User: How can a helical binder cover exposed aromatic and aliphatic side chains while also accommodating the charged groups around them? That is the problem at this site on a CobE/GbiG C-terminal domain-containing protein from Pseudomonadota.

Target: MAGEEAMIVAGIGCRRGAPSDDIVSLIFAALSNFGIAHEDLIAIATETLKAEEQGLANAARFLSVPLVLCPLSDLGRVTDRIITHSLRVQAIKGVPSIAEASALVAAGHNARLLGARIVANNITCAIAIGEGS

Starting minibinder: SEEAEELAGVRLNKKSLIAAAEGLIREIRRAAKKAPKMAEEAQIHIDFLKSFMRKVDRVTTAEEFQAKLKMFEYVRGALEKLLRKLEEEARR

This is the structural model for those sequences.
Amino acid sequence: MAGEEAMIVAGIGCRRGAPSDDIVSLIFAALSNFGIAHEDLIAIATETLKAEEQGLANAARFLSVPLVLCPLSDLGRVTDRIITHSLRVQAIKGVPSIAEASALVAAGHNARLLGARIVANNITCAIAIGEGS
Amino acid sequence: SEEAEELAGVRLNKKSLIAAAEGLIREIRRAAKKAPKMAEEAQIHIDFLKSFMRKVDRVTTAEEFQAKLKMFEYVRGALEKLLRKLEEEARR
Repeated sequence: MAGEEAMIVAGIGCRRGAPSDDIVSLIFAALSNFGIAHEDLIAIATETLKAEEQGLANAARFLSVPLVLCPLSDLGRVTDRIITHSLRVQAIKGVPSIAEASALVAAGHNARLLGARIVANNITCAIAIGEGS
Repeated sequence: SEEAEELAGVRLNKKSLIAAAEGLIREIRRAAKKAPKMAEEAQIHIDFLKSFMRKVDRVTTAEEFQAKLKMFEYVRGALEKLLRKLEEEARR
């Protein structure tokens, strides 16, 4: 991969009611950890069960990127590439990390995580790079 | 005396960062008046800056401030993109 077609995606795990400013701030912290400019972010992603979360919608609008909703079946297919294995999330969702899994799914073909998810204010964020779908 | 200089530097830089954020809010409001179709998007950014300023105001250490300064670099980038979009909409 020469980086020409990089799909950089931020995957988000959160509870209902997560504030958009906390989501955006955590995404910026994650991008900064890897030296990624905010312009290079292509999408934010999460599970379909958060489709009506205004905080996620507003975060996507603030960042000027789409919000990609990943069905749990898709999230389940990337578990072998996940770094963080939360027993609680695995027991509830069938996936060890929603943030890591949704980033991988949305980043598409040959997706890989740039690191384990980070956590602040009960929100999780992971960054994946891939070739899209 | 080094502690006094560091603390004064934190207070000075904190005021400057808050003033920069306030300036961005004024720019967004001015541009949004000319692009009423984007008022909600502009307000989302203004609300973020207001929350950011409150968090900066609570900073008490140089380490906390450096984190806010780094965050502001990203915030400024997003807001400059918004301002360009507002100006484009205003010219339609």

Reply: Its second and third helices face the target's Phe28 and Phe62, which are flanked by Asp21, Asp22, His38 and Arg61. All structures and binding outcomes here are computational estimates, and none has been measured. Each substitution is in the binder, and each mutant is built on and compared with the running best.

User: What about isoleucine 44 to asparagine with alanine 78 to glutamate? Ile44 packs against target Asn58, Arg61 and Phe62; Ala78 meets Phe62 and hydrogen-bonds to His38 through its backbone.

Reply: The calculation strongly disfavors this mutant and finds no reliable pose. Both substitutions put polar groups beside Phe62, where burial is probably costly.

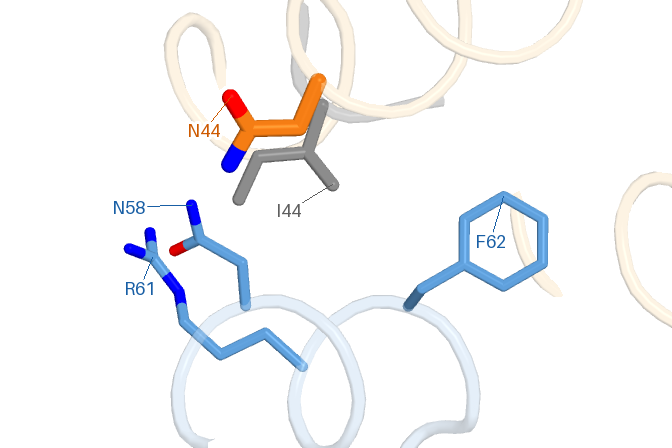
Isoleucine 44 to asparagine, overlaid on the earlier pose near Asn58, Arg61 and Phe62, with old side chains gray, new ones orange and target residues blue. Dashes in these pictures mark polar contacts in a single prediction; the text goes by what most predictions agree on, which may be fewer bonds.

User: And glutamate 41 to asparagine? Glu41 only grazes target Arg61 and Ser64.

Reply: This is favored and becomes the running best. Asn41 just brushes Arg61, so the contacts leave the gain unexplained.

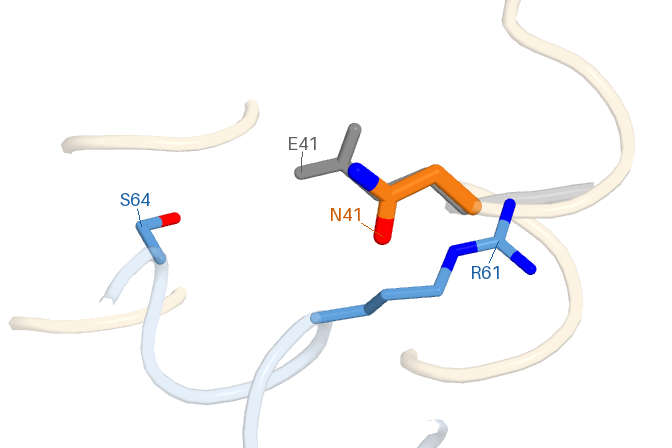
Glutamate 41 to asparagine, near target Arg61 and Ser64.

User: Histidine 45 to leucine with alanine 78 to leucine? Both residues touch target Phe62, and His45 hydrogen-bonds to its backbone.

Reply: The pair is heavily disfavored, with no dependable docking. Leucine cannot supply that hydrogen bond, which may matter, though neither substitution is isolated.

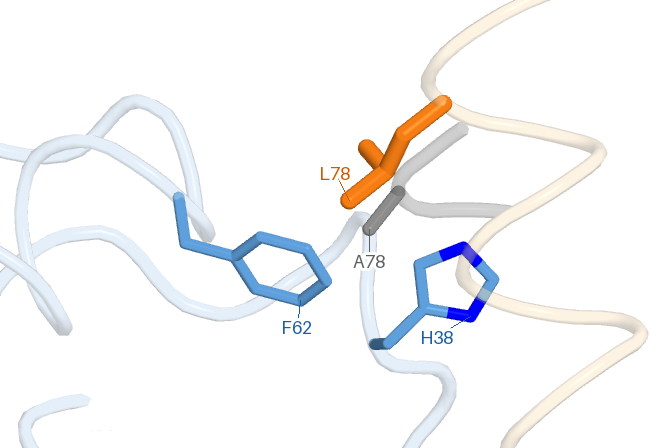
Alanine 78 to leucine, near target His38 and Phe62.

User: Glutamate 40 to arginine with tyrosine 74 to phenylalanine? Glu40 salt-bridges target Arg61. Tyr74 lies against Phe28, Leu31, Ser32, Ile36 and His38, hydrogen-bonding to the Ser32 and Ile36 backbones.

Reply: The calculation disfavors it sharply and cannot place the binder with confidence. Arg40 might repel Arg61, while Phe74 lacks the hydroxyl for those bonds.

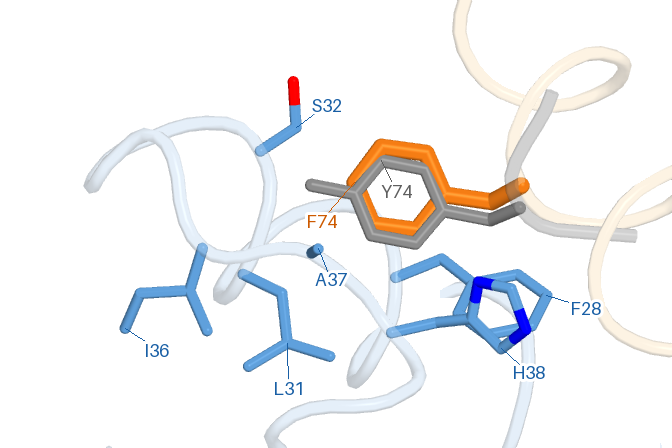
Tyrosine 74 to phenylalanine, among target Phe28, Leu31, Ser32, Ile36 and His38.

User: Lysine 55 to histidine with tyrosine 74 to valine? Lys55 pairs with target Asp21 and Asp22, and Tyr74 holds the contacts just described.

Reply: This is strongly disfavored, leaving the pose uncertain. Histidine is shorter than lysine and mostly neutral, and valine offers neither ring nor hydroxyl; either could be responsible.

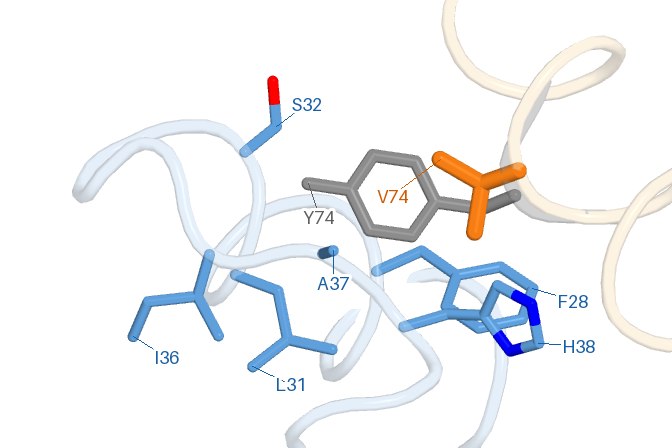
Tyrosine 74 to valine, overlaid on the earlier pose near target Phe28, Ser32 and Ile36.

User: Valine 75 to methionine with lysine 81 to arginine? Val75 rests on target Phe28; Lys81 touches His38 and hydrogen-bonds to the Leu63 backbone.

Reply: The mutant is disfavored by a wide margin, and no convincing complex emerges. Both replacements are larger, so crowding is plausible.

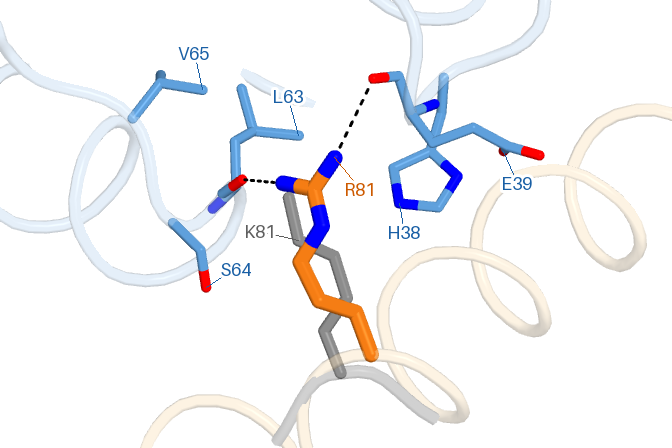
Lysine 81 to arginine, near target His38, Leu63 and Ser64.

User: Arginine 58 to alanine with methionine 71 to isoleucine? Binder Arg58 has no lasting target contact, while Met71 packs against target Ser25 and Phe28.

Reply: The calculation favors this pair, so both carry forward. Ile71 keeps the same partners and Ala58 has none. Stiffer packing at 71 might help, but the contacts show no cause.

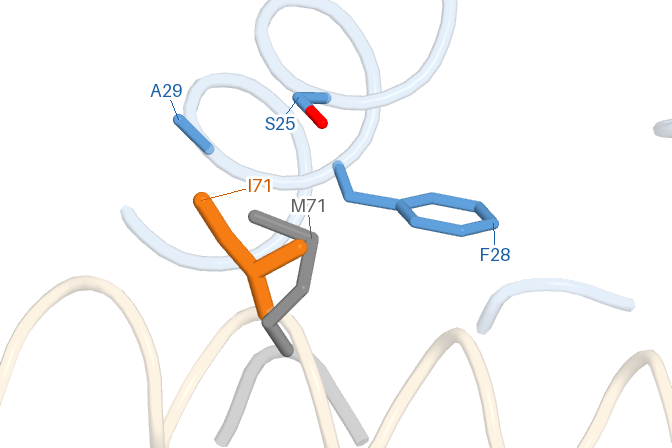
Methionine 71 to isoleucine, near target Ser25, Phe28 and Ala29.

User: Lysine 55 to glutamate with lysine 70 to glutamate? Lys55 bridges the two target aspartates, and Lys70 skims Ser32.

Reply: This is strongly disfavored. Glu70 still skims Ser32, and binder Ile71 trades Ser25 for Ala29. Glu55 sits near Asp22, so replacing attraction with repulsion is the likely cost.

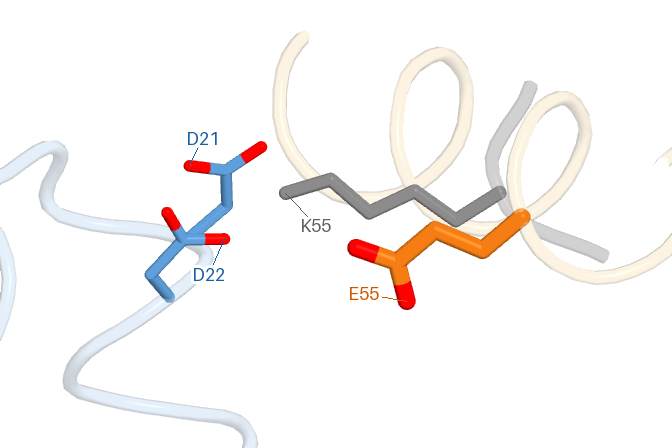
Lysine 55 to glutamate, near target Asp21 and Asp22.

User: Asparagine 41 to aspartate with isoleucine 44 to leucine? Asn41 brushes target Arg61; Ile44 packs against Asn58, Arg61 and Phe62.

Reply: The favored result makes this the running best. Leu44 retains all three partners, and Asp41 gains a salt bridge to Arg61. That bridge probably helps, though leucine's shape may contribute.

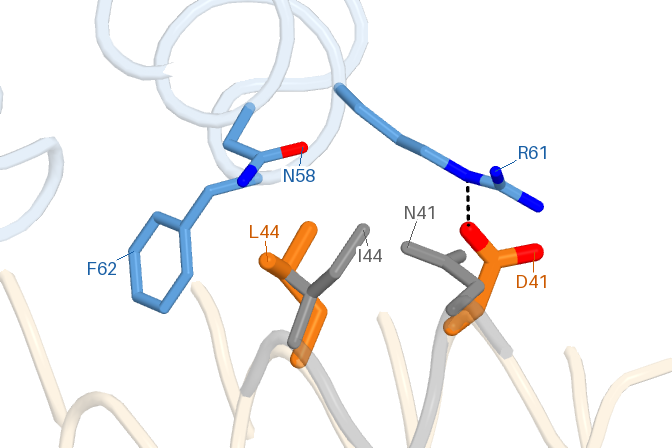
Isoleucine 44 to leucine and asparagine 41 to aspartate, near target Asn58, Arg61 and Phe62.

User: What about aspartate 41 to glutamate with leucine 44 to isoleucine, changing that bridge and that packing?

Reply: Restoring these starting residues is heavily disfavored. Glu41 only grazes target Arg61 and Ser64, and Ile44 misses Asn58. Reach and branching seem to matter even when charge and hydrophobicity are conserved.

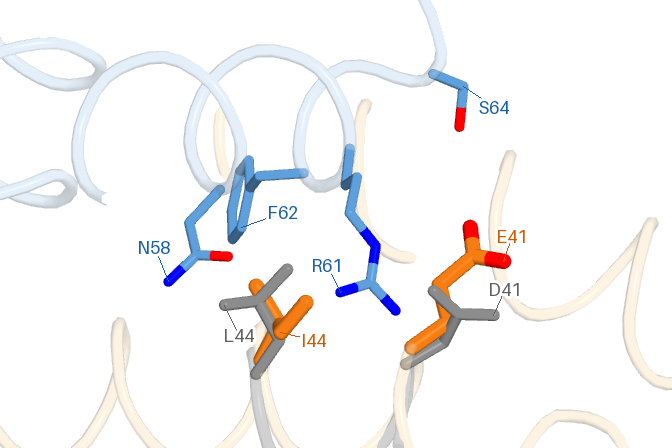
Leucine 44 to isoleucine and aspartate 41 to glutamate, near target Asn58, Arg61, Phe62 and Ser64.

User: Valine 75 to alanine with alanine 78 to tyrosine? They touch target Phe28 and Phe62, respectively.

Reply: The calculation favors them, and both are kept. Ala75 hardly reaches Phe28, but Tyr78 spans Phe28, His38, Phe62 and Leu63 and hydrogen-bonds to the His38 backbone. Binder Phe48 gains Phe28, while His45 and Lys85 lose hydrogen bonds to target Phe62 and Ser64. The smaller residue may make room for the ring.

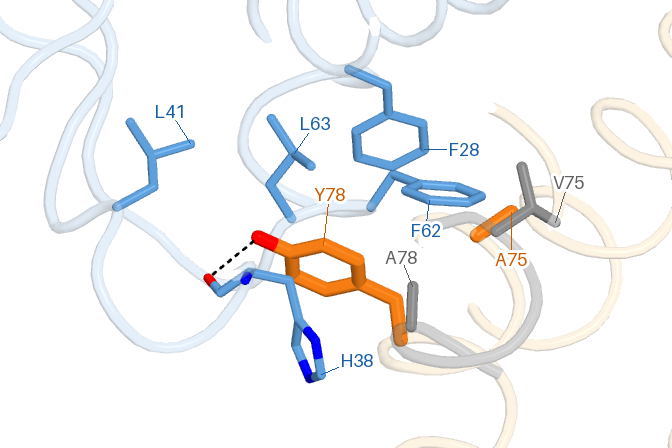
Alanine 78 to tyrosine and valine 75 to alanine, near target Phe28, His38, Phe62 and Leu63.

User: Arginine 26 to glutamate with lysine 70 to aspartate? Arg26, on the first helix, has no steady partner, and Lys70 skims target Ser32.

Reply: The prediction is essentially unchanged, so neither is adopted. Contacts stay the same. Tolerance of an acid at 70 suggests that position 55 caused the loss in the earlier double glutamate mutant.

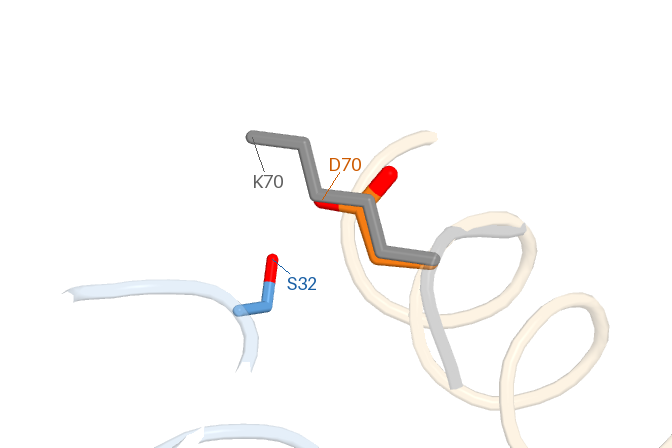
Lysine 70 to aspartate, near target Ser32.

User: Phenylalanine 48 to serine with lysine 55 to methionine? Phe48 covers target Asp21, Val24, Phe28 and Phe62, while Lys55 pairs with both aspartates.

Reply: This is sharply disfavored, without a trustworthy pose. Serine would leave a hydrophobic gap and methionine cannot form salt bridges, so both may contribute.

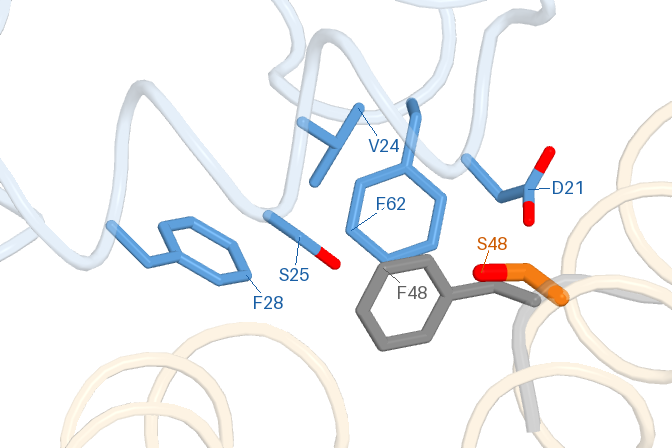
Phenylalanine 48 to serine, overlaid on the earlier pose near target Asp21, Val24, Phe28 and Phe62.

User: Alanine 75 to leucine alone? Ala75 hardly reaches target Phe28.

Reply: It is disfavored by the calculation. Leu75 contacts Phe28 and Phe62, but binder Phe48 loses Phe28. The added bulk apparently competes with a neighbor's packing.

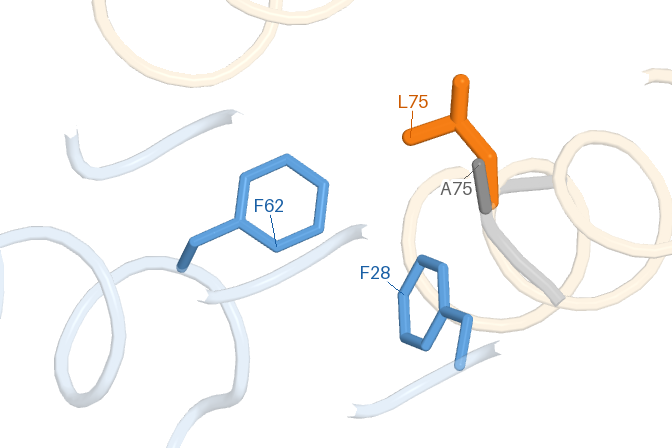
Alanine 75 to leucine, near target Phe28 and Phe62.

User: Glutamate 40 to aspartate with serine 51 to aspartate? Glu40 salt-bridges target Arg61; Ser51 touches and hydrogen-bonds to Asp21.

Reply: The calculation is about indifferent, and the running best stays. Asp40 scarcely meets Arg61, Asp51 approaches the like charges of Asp21 and Asp22, and binder Lys55 loses its Asp21 bridge. The contacts do not explain this tolerance.

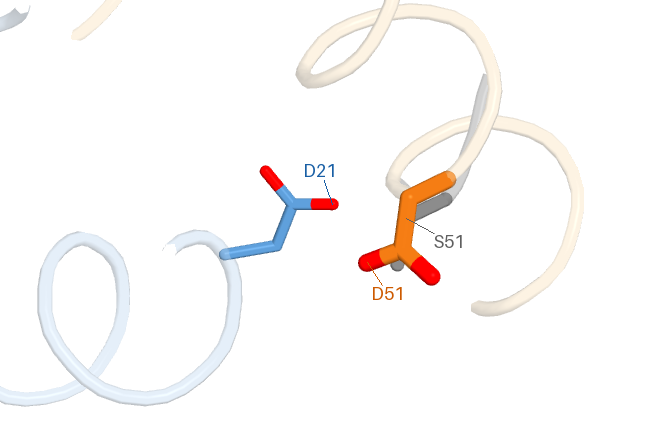
Serine 51 to aspartate, near target Asp21.

User: Glutamate 73 to arginine with leucine 79 to alanine? Neither residue touches the target consistently.

Reply: This mutant is favored and carries forward. The replacements also lack steady contacts, yet binder His45 and Lys85 regain their hydrogen bonds and Ile71 picks up target Ala29. The helices may settle differently.

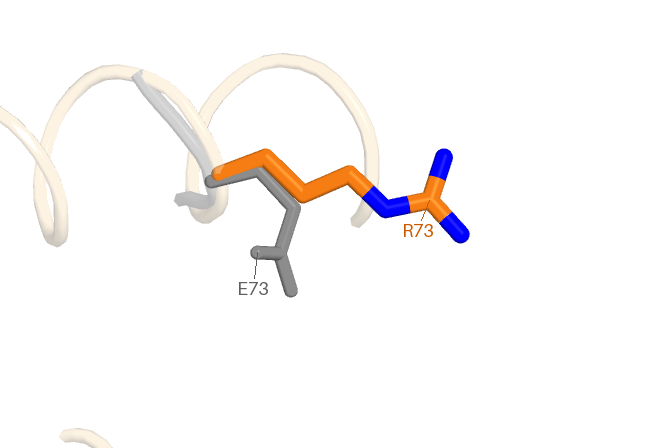
Glutamate 73 to arginine, with no target residue close enough to draw.

User: Glycine 77 to glutamine with tyrosine 78 to leucine? Gly77 grazes target His38; Tyr78 bonds to its backbone and packs against Phe28, His38, Phe62 and Leu63.

Reply: The outcome is about level, so neither is kept. Gln77 packs against His38, while Leu78 gives up Leu63 and the hydrogen bond. The three contacts just gained elsewhere also disappear. Leucine seems adequate here, pointing toward His45 in the earlier double leucine mutant, though the surroundings have changed.

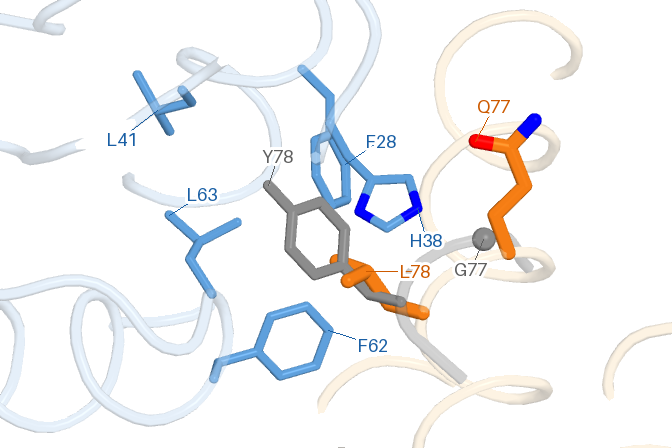
Tyrosine 78 to leucine and glycine 77 to glutamine, near target Phe28, His38, Phe62 and Leu63.

User: Which design is best overall, and what does this target want?

Reply: It is the mutant that added Arg73 and Ala79, which also carries Asp41, Leu44, Ala58, Ile71, Ala75 and Tyr78. The calculation strongly favors it over the start and models its interface confidently.

Final design: SEEAEELAGVRLNKKSLIAAAEGLIREIRRAAKKAPKMAEDAQLHIDFLKSFMRKVDAVTTAEEFQAKLKIFRYARGYAEKLLRKLEEEARR

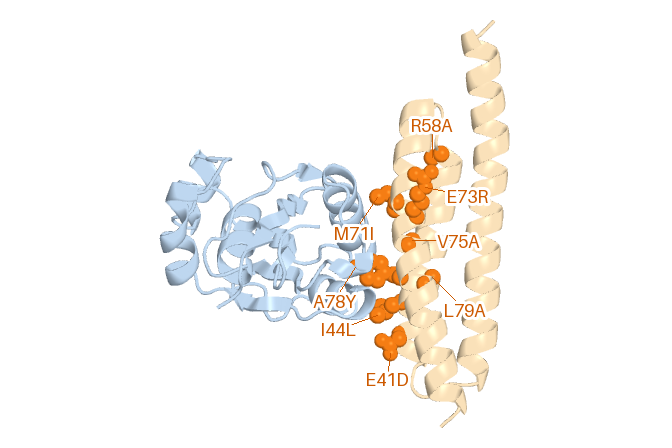
The final complex, with target pale blue, binder pale orange and side chains that differ from the start as orange spheres.

The predictions favor hydrophobic cover for target Phe28 and Phe62: binder Phe48, Ile71 and tyrosine or perhaps leucine at 78, with a small residue at 75. Binder Tyr74 adds both packing and hydrogen bonds to the target backbone, and His45 bonds to the backbone of Phe62. At the edges, they favor Asp41 and Leu44 against target Arg61, supported by Glu40, and Lys55 facing Asp21 and Asp22.

They argue against bulk at 75 and, more tentatively because the substitutions came in pairs, against polar residues at 44 or 48, an acid at 78, and replacing His45, Lys55 or Tyr74.